Student: The target is an HTH gntR-type domain-containing protein from Actinomycetes, and the binder is a nanobody.

Target sequence: MEWDPLRSRWEQVHEVITARIRAGTYPPGQRIPSLLDIQAEFGIANVTARKVLVKLREDGLVVSPPGMGTFVVRELPPETD

Starting design: EVQLVESGGGLVQPGGSLTLSCAASGSTFSDLYMAWYRQAPGKKRELVAEIYNDGNTDYMDSVKGRFTISRDNAKNSVYLQMNSLRAEDTAVYYCAAVEWESPGRVILHWGQGTLVTVSS

Backbone model:
């Protein structure tokens, strides 16, 4: 992935993963890649990957049941604007 | 309320096989995500195998090729076939389910666990 130096890395990774969820690459109700998988794929630090997961939860795109990873919601919220 | 009951644990020699069963009640079984977790003494509970409501499966690396998860929706059951067992597979095995209460809300269900001991 080629980075845009004018934006934070966590924002750019969040955009990629959001696009994957919306495109059905990570289907509704299925697990997304783990925190470690995200770090490995994008070459980012743990804290940066955690920010991505937090934002995805805040957006209502995923749920993270304790001890069971992170799942795409069964019905995606509409895109704003 | 979904209830999960595991069975099939026991003592087995290295290289042996066991089949674990998990019977589910109280919900539409075919819509559940189901998984097997295990916890060895002094270690964290870890995901062993998972099966989605559409039948897709995945496994932890150390069990690929040796363990198979399957579901039988007519019997409301999920199974873990464990072959070529090793001492490091010794653990309490837990059946788990994720029930979707709504598109963005889940309820977790855990069984009581069944002990698998792999020893000479």
């Amino acid at each position: 992935m080629e980075w845009d130096p004018l934006r934070s890395r966590w924002e750019q990774v969040h955009e990629v993963i959001t696009a994957r969820i919306r495109a059905g690459t990570y289907p509704p109700g299925q697990r997304i890649p783990s925190l470690l998988d995200i770090q490995a794929e994008f070459g980012i630090a743990n804290v940066t990957a955690r920010k991505v997961l937090v934002k995805l939860r805040e957006d209502g795109l995923v749920v993270s049941p304790p001890g069971m990873g992170t799942f795409v919601v069964r019905e995606l919220p509409p895109e704003t604007d | 309320e979904v209830q999960l009951v595991e069975s099939g644990g026991g003592l087995v020699q290295p290289g042996g096989s066991l089949t674990l069963s998990c019977a589910a009640s109280g919900s539409t079984f075919s819509d559940l995500y189901m998984a097997w977790y295990r916890q060895a003494p002094g270690k964290k509970r870890e995901l062993v195998a998972e099966i989605y409501n559409d039948g897709n499966t995945d496994y932890m690396d150390s069990v690929k090729g040796r363990f198979t998860i399957s579901r039988d929706n007519a019997k409301n059951s999920v199974y873990l076939q464990m072959n070529s067992l090793r001492a490091e597979d010794t653990a309490v095995y837990y059946c788990a389910a994720v029930e979707w209460e709504s598109p963005g809300r889940v309820i977790l269900h855990w069984g009581q666990g069944t002990l698998v001991t792999v020893s000479s």

How does this design sit on the target?

Tutor: It rests against the target's loops. The structures and outcomes here all come from computation, and none is measured in an experiment. Residues are numbered sequentially along each chain, without an antibody numbering scheme.

On the polar side, binder D31 in CDR1 forms a salt bridge with target R74. Target R31 makes a salt bridge with binder E50 and a hydrogen bond with binder Y33, while binder Y52 and D54 meet target Q30. CDR3 supplies much of the nonpolar contact, through V98, W100, P103, V106 and L108. The nanobody's framework joins in too, with Y37 and W110 lying against target M68.

Student: What happens with W100->F in CDR3?

Tutor: Predicted binding is reduced. In the starting design, the tryptophan spreads across target G29, V63, F71, V73 and R74. The phenylalanine design has no reliable placement, so its contacts are unknown, but a smaller ring plausibly covers less of that patch. The start remains the incumbent, meaning the best design so far.

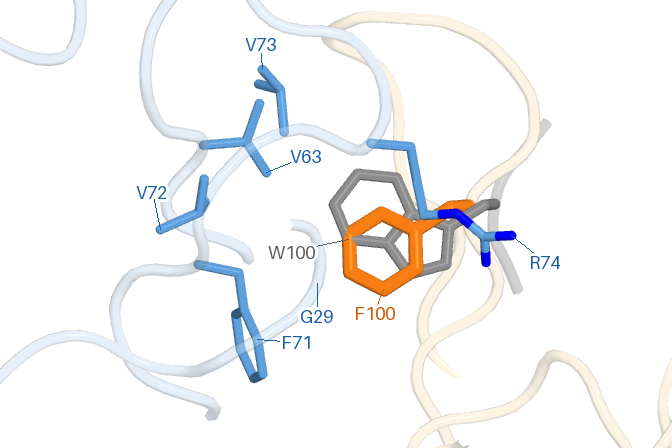
W100->F near target V63, F71, V73 and R74, with the old side chain in gray, the new one in orange and target residues in blue. In every panel, a dashed line is a polar contact in that particular model; the text goes by what most predictions agree on, which may be fewer bonds.

Student: And Y33->D in CDR1?

Tutor: That is predicted to impair binding severely. The tyrosine hydrogen-bonds to target R31 and leans on M68 and F71, whereas the aspartate design cannot be positioned with confidence. An acid might seem a natural partner for arginine, but this one is short and would probably bring charge close to nonpolar side chains.

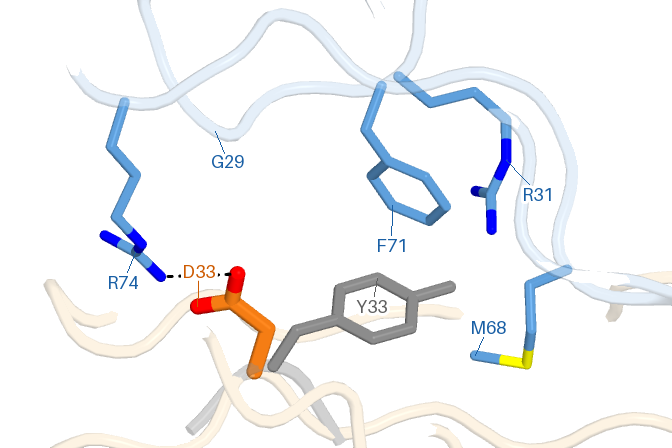
Y33->D shown with target R31, M68 and F71.

Student: What about Y33->F at the same position?

Tutor: Predicted binding is reduced, and the start stays the incumbent. Phenylalanine keeps the ring but lacks the hydroxyl that bonds to target R31. With no trustworthy pose for this design, though, we cannot conclude that the missing bond is the cause.

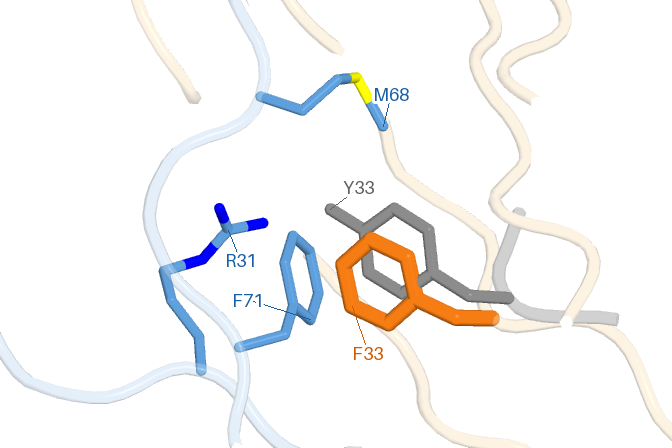
Y33->F beside target R31, M68 and F71.

Student: How does G104->V in CDR3 fare?

Tutor: It is predicted to improve binding, and this design becomes the incumbent. Glycine only grazes target V63 and V73, while valine settles against V73. The added nonpolar contact may help, or having a side chain may simply restrain a loop that glycine leaves flexible.

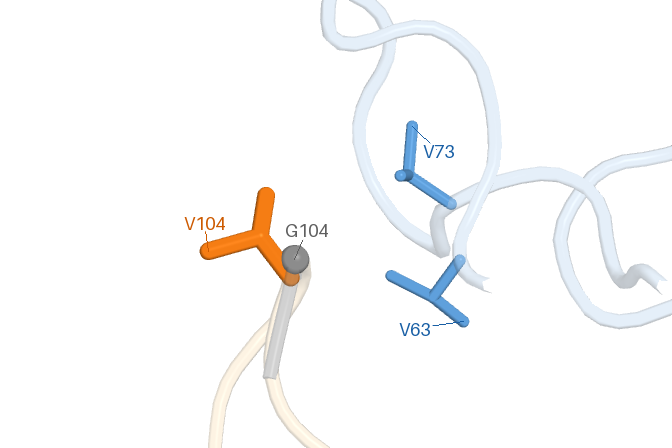
G104->V next to target V63 and V73.

Student: With V104 in place, what does L108->A do?

Tutor: Predicted binding is improved, so the incumbent now carries G104->V + L108->A. Leucine touches target P65, P66 and M68, and alanine keeps only M68. Elsewhere, binder W110 gains contact with target G67, while binder Y33 and V98 lose theirs with M68. One reading is that the smaller side chain lets the nanobody settle differently around this target loop. A residue that touches more of the target is not automatically the better choice.

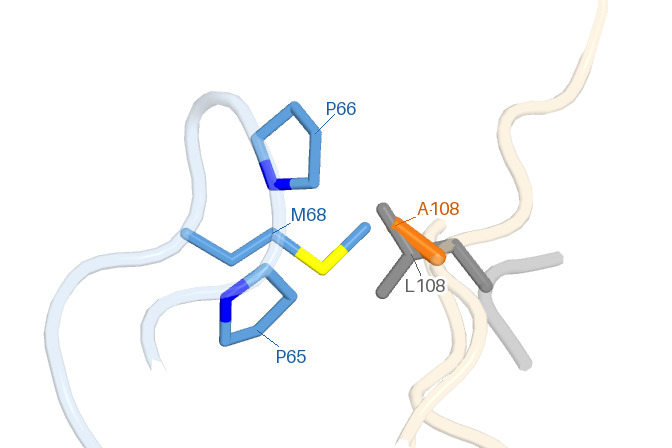
L108->A with target P65, P66 and M68.

Student: What does W100->F do on this incumbent?

Tutor: It causes a large drop in predicted binding. Phenylalanine still reaches target G29 and R74 but gives up V63, F71 and V73. The nanobody also shifts, losing the salt bridge from its D31 to target R74 and the hydrogen bond from its Y33 to target R31. This suggests that the broad tryptophan ring helps hold other parts of the interface in register.

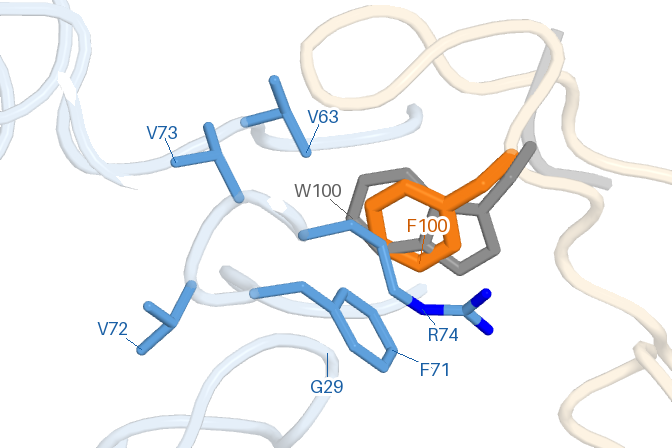
W100->F among target G29, V63, F71, V73 and R74.

Student: What about D31->R in the binder's CDR1?

Tutor: Predicted binding is sharply reduced. In the incumbent, the aspartate forms a salt bridge with target R74, and its backbone hydrogen-bonds to the same residue. No dependable pose emerges with arginine. The likely problem is that a positive charge now faces another positive charge.

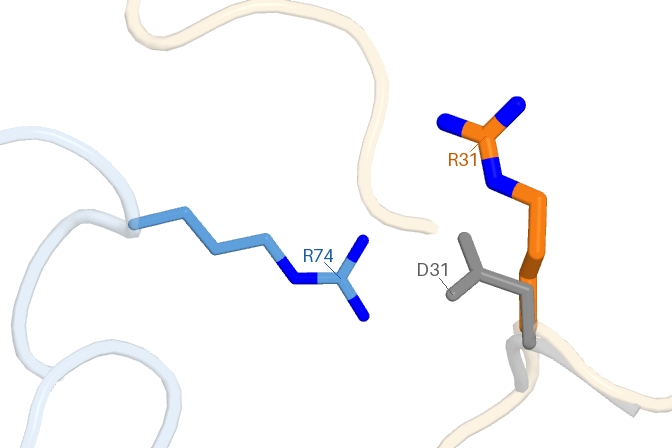
Binder mutation D31->R laid onto the incumbent's pose, near target R74.

Student: And W100->Y?

Tutor: This mutation is predicted to impair binding greatly, and it leaves the arrangement of the complex uncertain. Tyrosine is aromatic, but it has a single ring and brings a hydroxyl toward the largely nonpolar patch of target V63, F71 and V73. Taken with phenylalanine, it implies that tryptophan's size and shape matter beyond aromatic character alone.

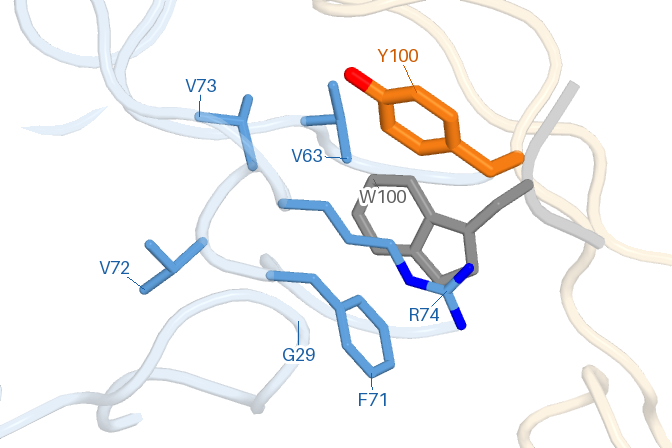
W100->Y overlaid on the incumbent's pose, with target G29, V63, F71, V73 and R74.

Student: How does P103->L in CDR3 turn out?

Tutor: Predicted binding falls far below the incumbent's. The proline lies against target R74 and E75 and makes a backbone-to-backbone hydrogen bond with R74. The leucine design has no convincing placement. Leucine could in principle make the same backbone bond, so proline's contribution may be to hold the loop in a shape that presents it.

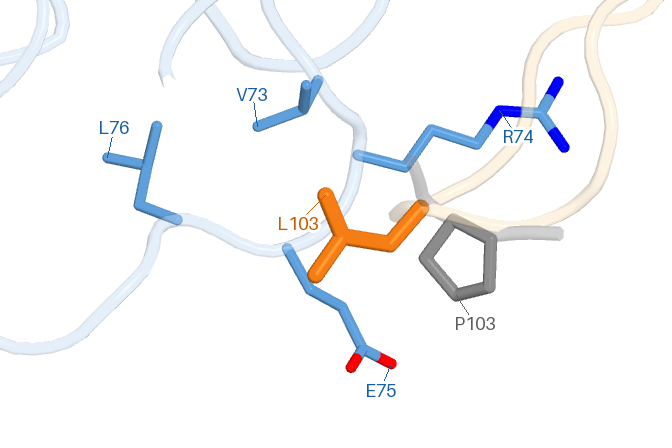
P103->L superimposed on the incumbent's pose, beside target V73, R74, E75 and L76.

Student: What does V104->D do?

Tutor: Predicted binding is essentially unchanged, and the incumbent keeps valine. Aspartate only brushes target V63 and V73, much as glycine does, so valine's contact with V73 appears dispensable. The contacts therefore do not explain valine's advantage over glycine. Reduced loop flexibility would fit both results, though that is an inference.

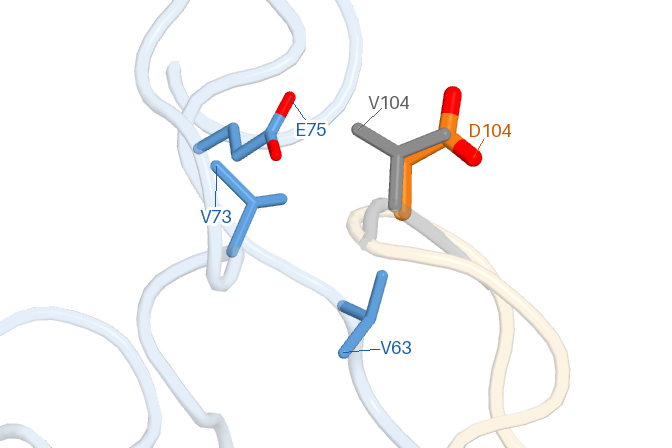
V104->D near target V63, V73 and E75.

Student: And Y33->F, now that V104 and A108 are present?

Tutor: Here it is predicted to impair binding heavily. The incumbent's tyrosine hydrogen-bonds to target R31 and rests on F71. Phenylalanine cannot make that side-chain bond, but the design again lacks a reliable pose, so what else changes is unknown.

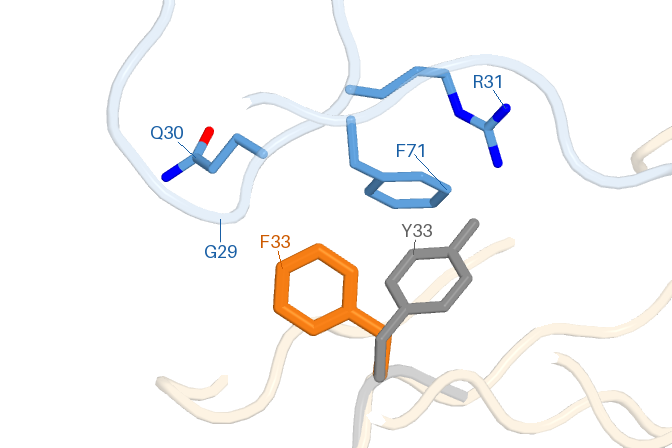
Y33->F placed on the incumbent's pose, with target G29, Q30, R31 and F71.

Student: What about Y52->Q in CDR2?

Tutor: Predicted binding is greatly reduced. The tyrosine lies along target Q30 and hydrogen-bonds to the backbone of target R31. Where the glutamine design sits is unclear. Glutamine can form hydrogen bonds too, but it is shorter and more flexible, and probably cannot supply both the flat surface and the reach.

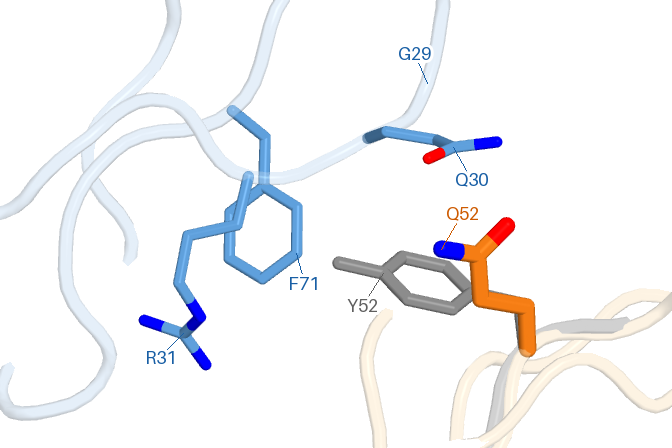
Y52->Q laid over the incumbent's pose, near target Q30 and R31.

Student: How does V98->L in CDR3 compare?

Tutor: It is predicted to improve binding, and it joins V104 and A108 in the incumbent. Just before this mutation, the valine contacts only target F71. Leucine keeps that contact and extends to P65 and M68, although binder W100 loses its own contact with F71. The slightly longer side chain seems to fill the nonpolar space among these target residues better.

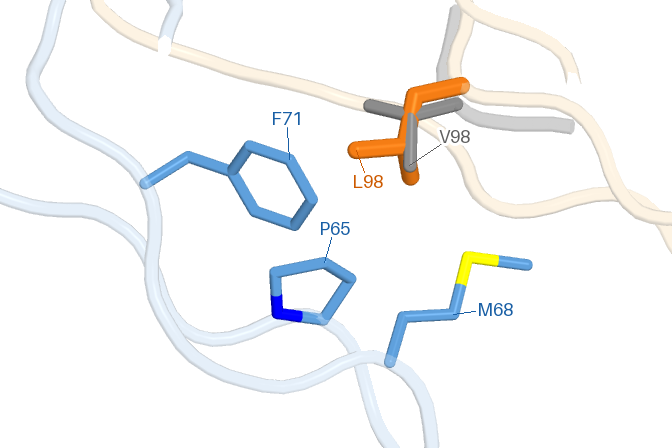
V98->L among target P65, M68 and F71.

Student: And L98->Y from there?

Tutor: Predicted binding drops steeply, so leucine stays. The tyrosine design yields no credible pose to compare with leucine's fit against target P65, M68 and F71. A rigid ring with a polar tip may be too bulky, or poorly shaped, for that space.

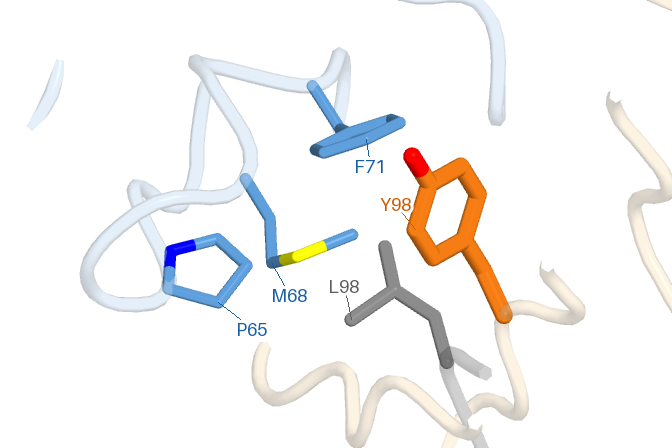
L98->Y with target P65, M68 and F71.

Student: What happens with A108->G?

Tutor: It is predicted to impair binding by a wide margin. Alanine touches target M68, and without its methyl group the design cannot be placed with any certainty. Glycine may both remove that contact and loosen the backbone. Since alanine also outranks leucine, this position seems to suit a small side chain.

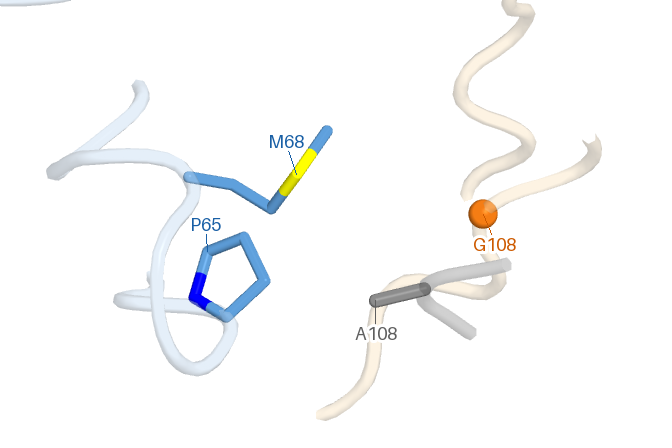
A108->G beside target P65 and M68.

Student: What about Y33->L?

Tutor: Predicted binding is about the same, and the incumbent retains tyrosine. Leucine keeps the contact with target F71 and loses the hydrogen bond to target R31, while binder Y37 gains a hydrogen bond to the backbone of target M68. So the bond from position 33 is not indispensable. The new bond may compensate, but the contacts do not explain why leucine is tolerated when phenylalanine is not.

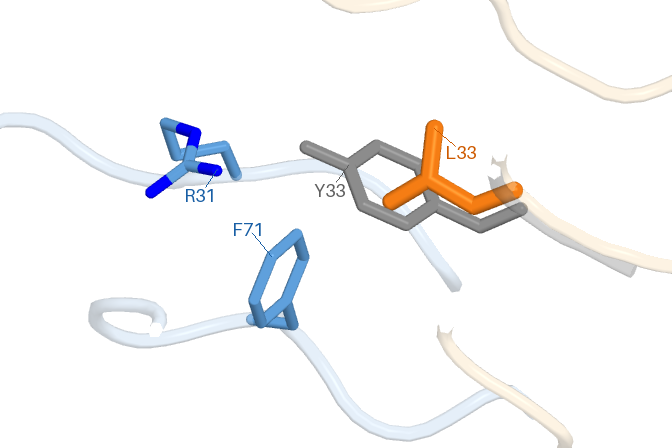
Y33->L next to target R31 and F71.

Student: Which design is best overall?

Tutor: The one carrying V98->L + G104->V + L108->A, all in CDR3. Its predicted binding is far better than the start's, and its interface is modelled with confidence.

Final design: EVQLVESGGGLVQPGGSLTLSCAASGSTFSDLYMAWYRQAPGKKRELVAEIYNDGNTDYMDSVKGRFTISRDNAKNSVYLQMNSLRAEDTAVYYCAALEWESPVRVIAHWGQGTLVTVSS

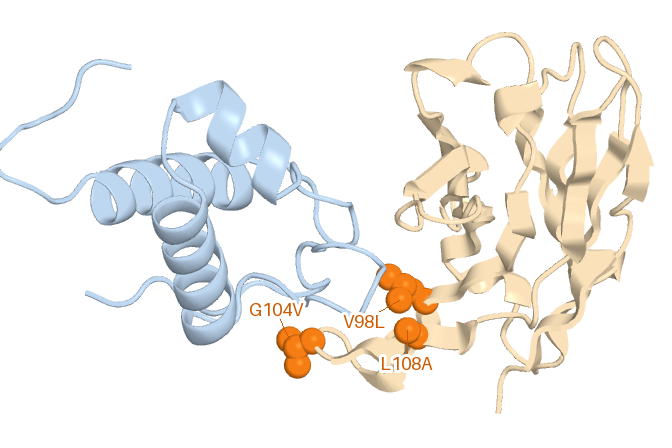
The whole final complex, with the target in pale blue, the binder in pale orange and the side chains of L98, V104 and A108 as orange spheres.

Student: So what does this target want from a binder?

Tutor: The predictions favor a closely fitted nonpolar CDR3: tryptophan at 100 across target G29, V63, V73 and R74, proline at 103 against R74 and E75, leucine at 98 among P65, M68 and F71, and a small alanine at 108 beside M68. Position 104 is more tolerant, with valine and aspartate faring alike.

On the polar side, they favor aspartate at binder position 31 facing target R74, and tyrosine at 52 along target Q30 and the backbone of R31. Position 33 accepts tyrosine or leucine against target F71. The salt bridge from binder E50 to target R31 persists, though no mutation tests it.

They disfavor smaller aromatic rings at 100, arginine at 31, aspartate or phenylalanine at 33, glutamine at 52, tyrosine at 98, leucine at 103, and glycine at 104 or 108.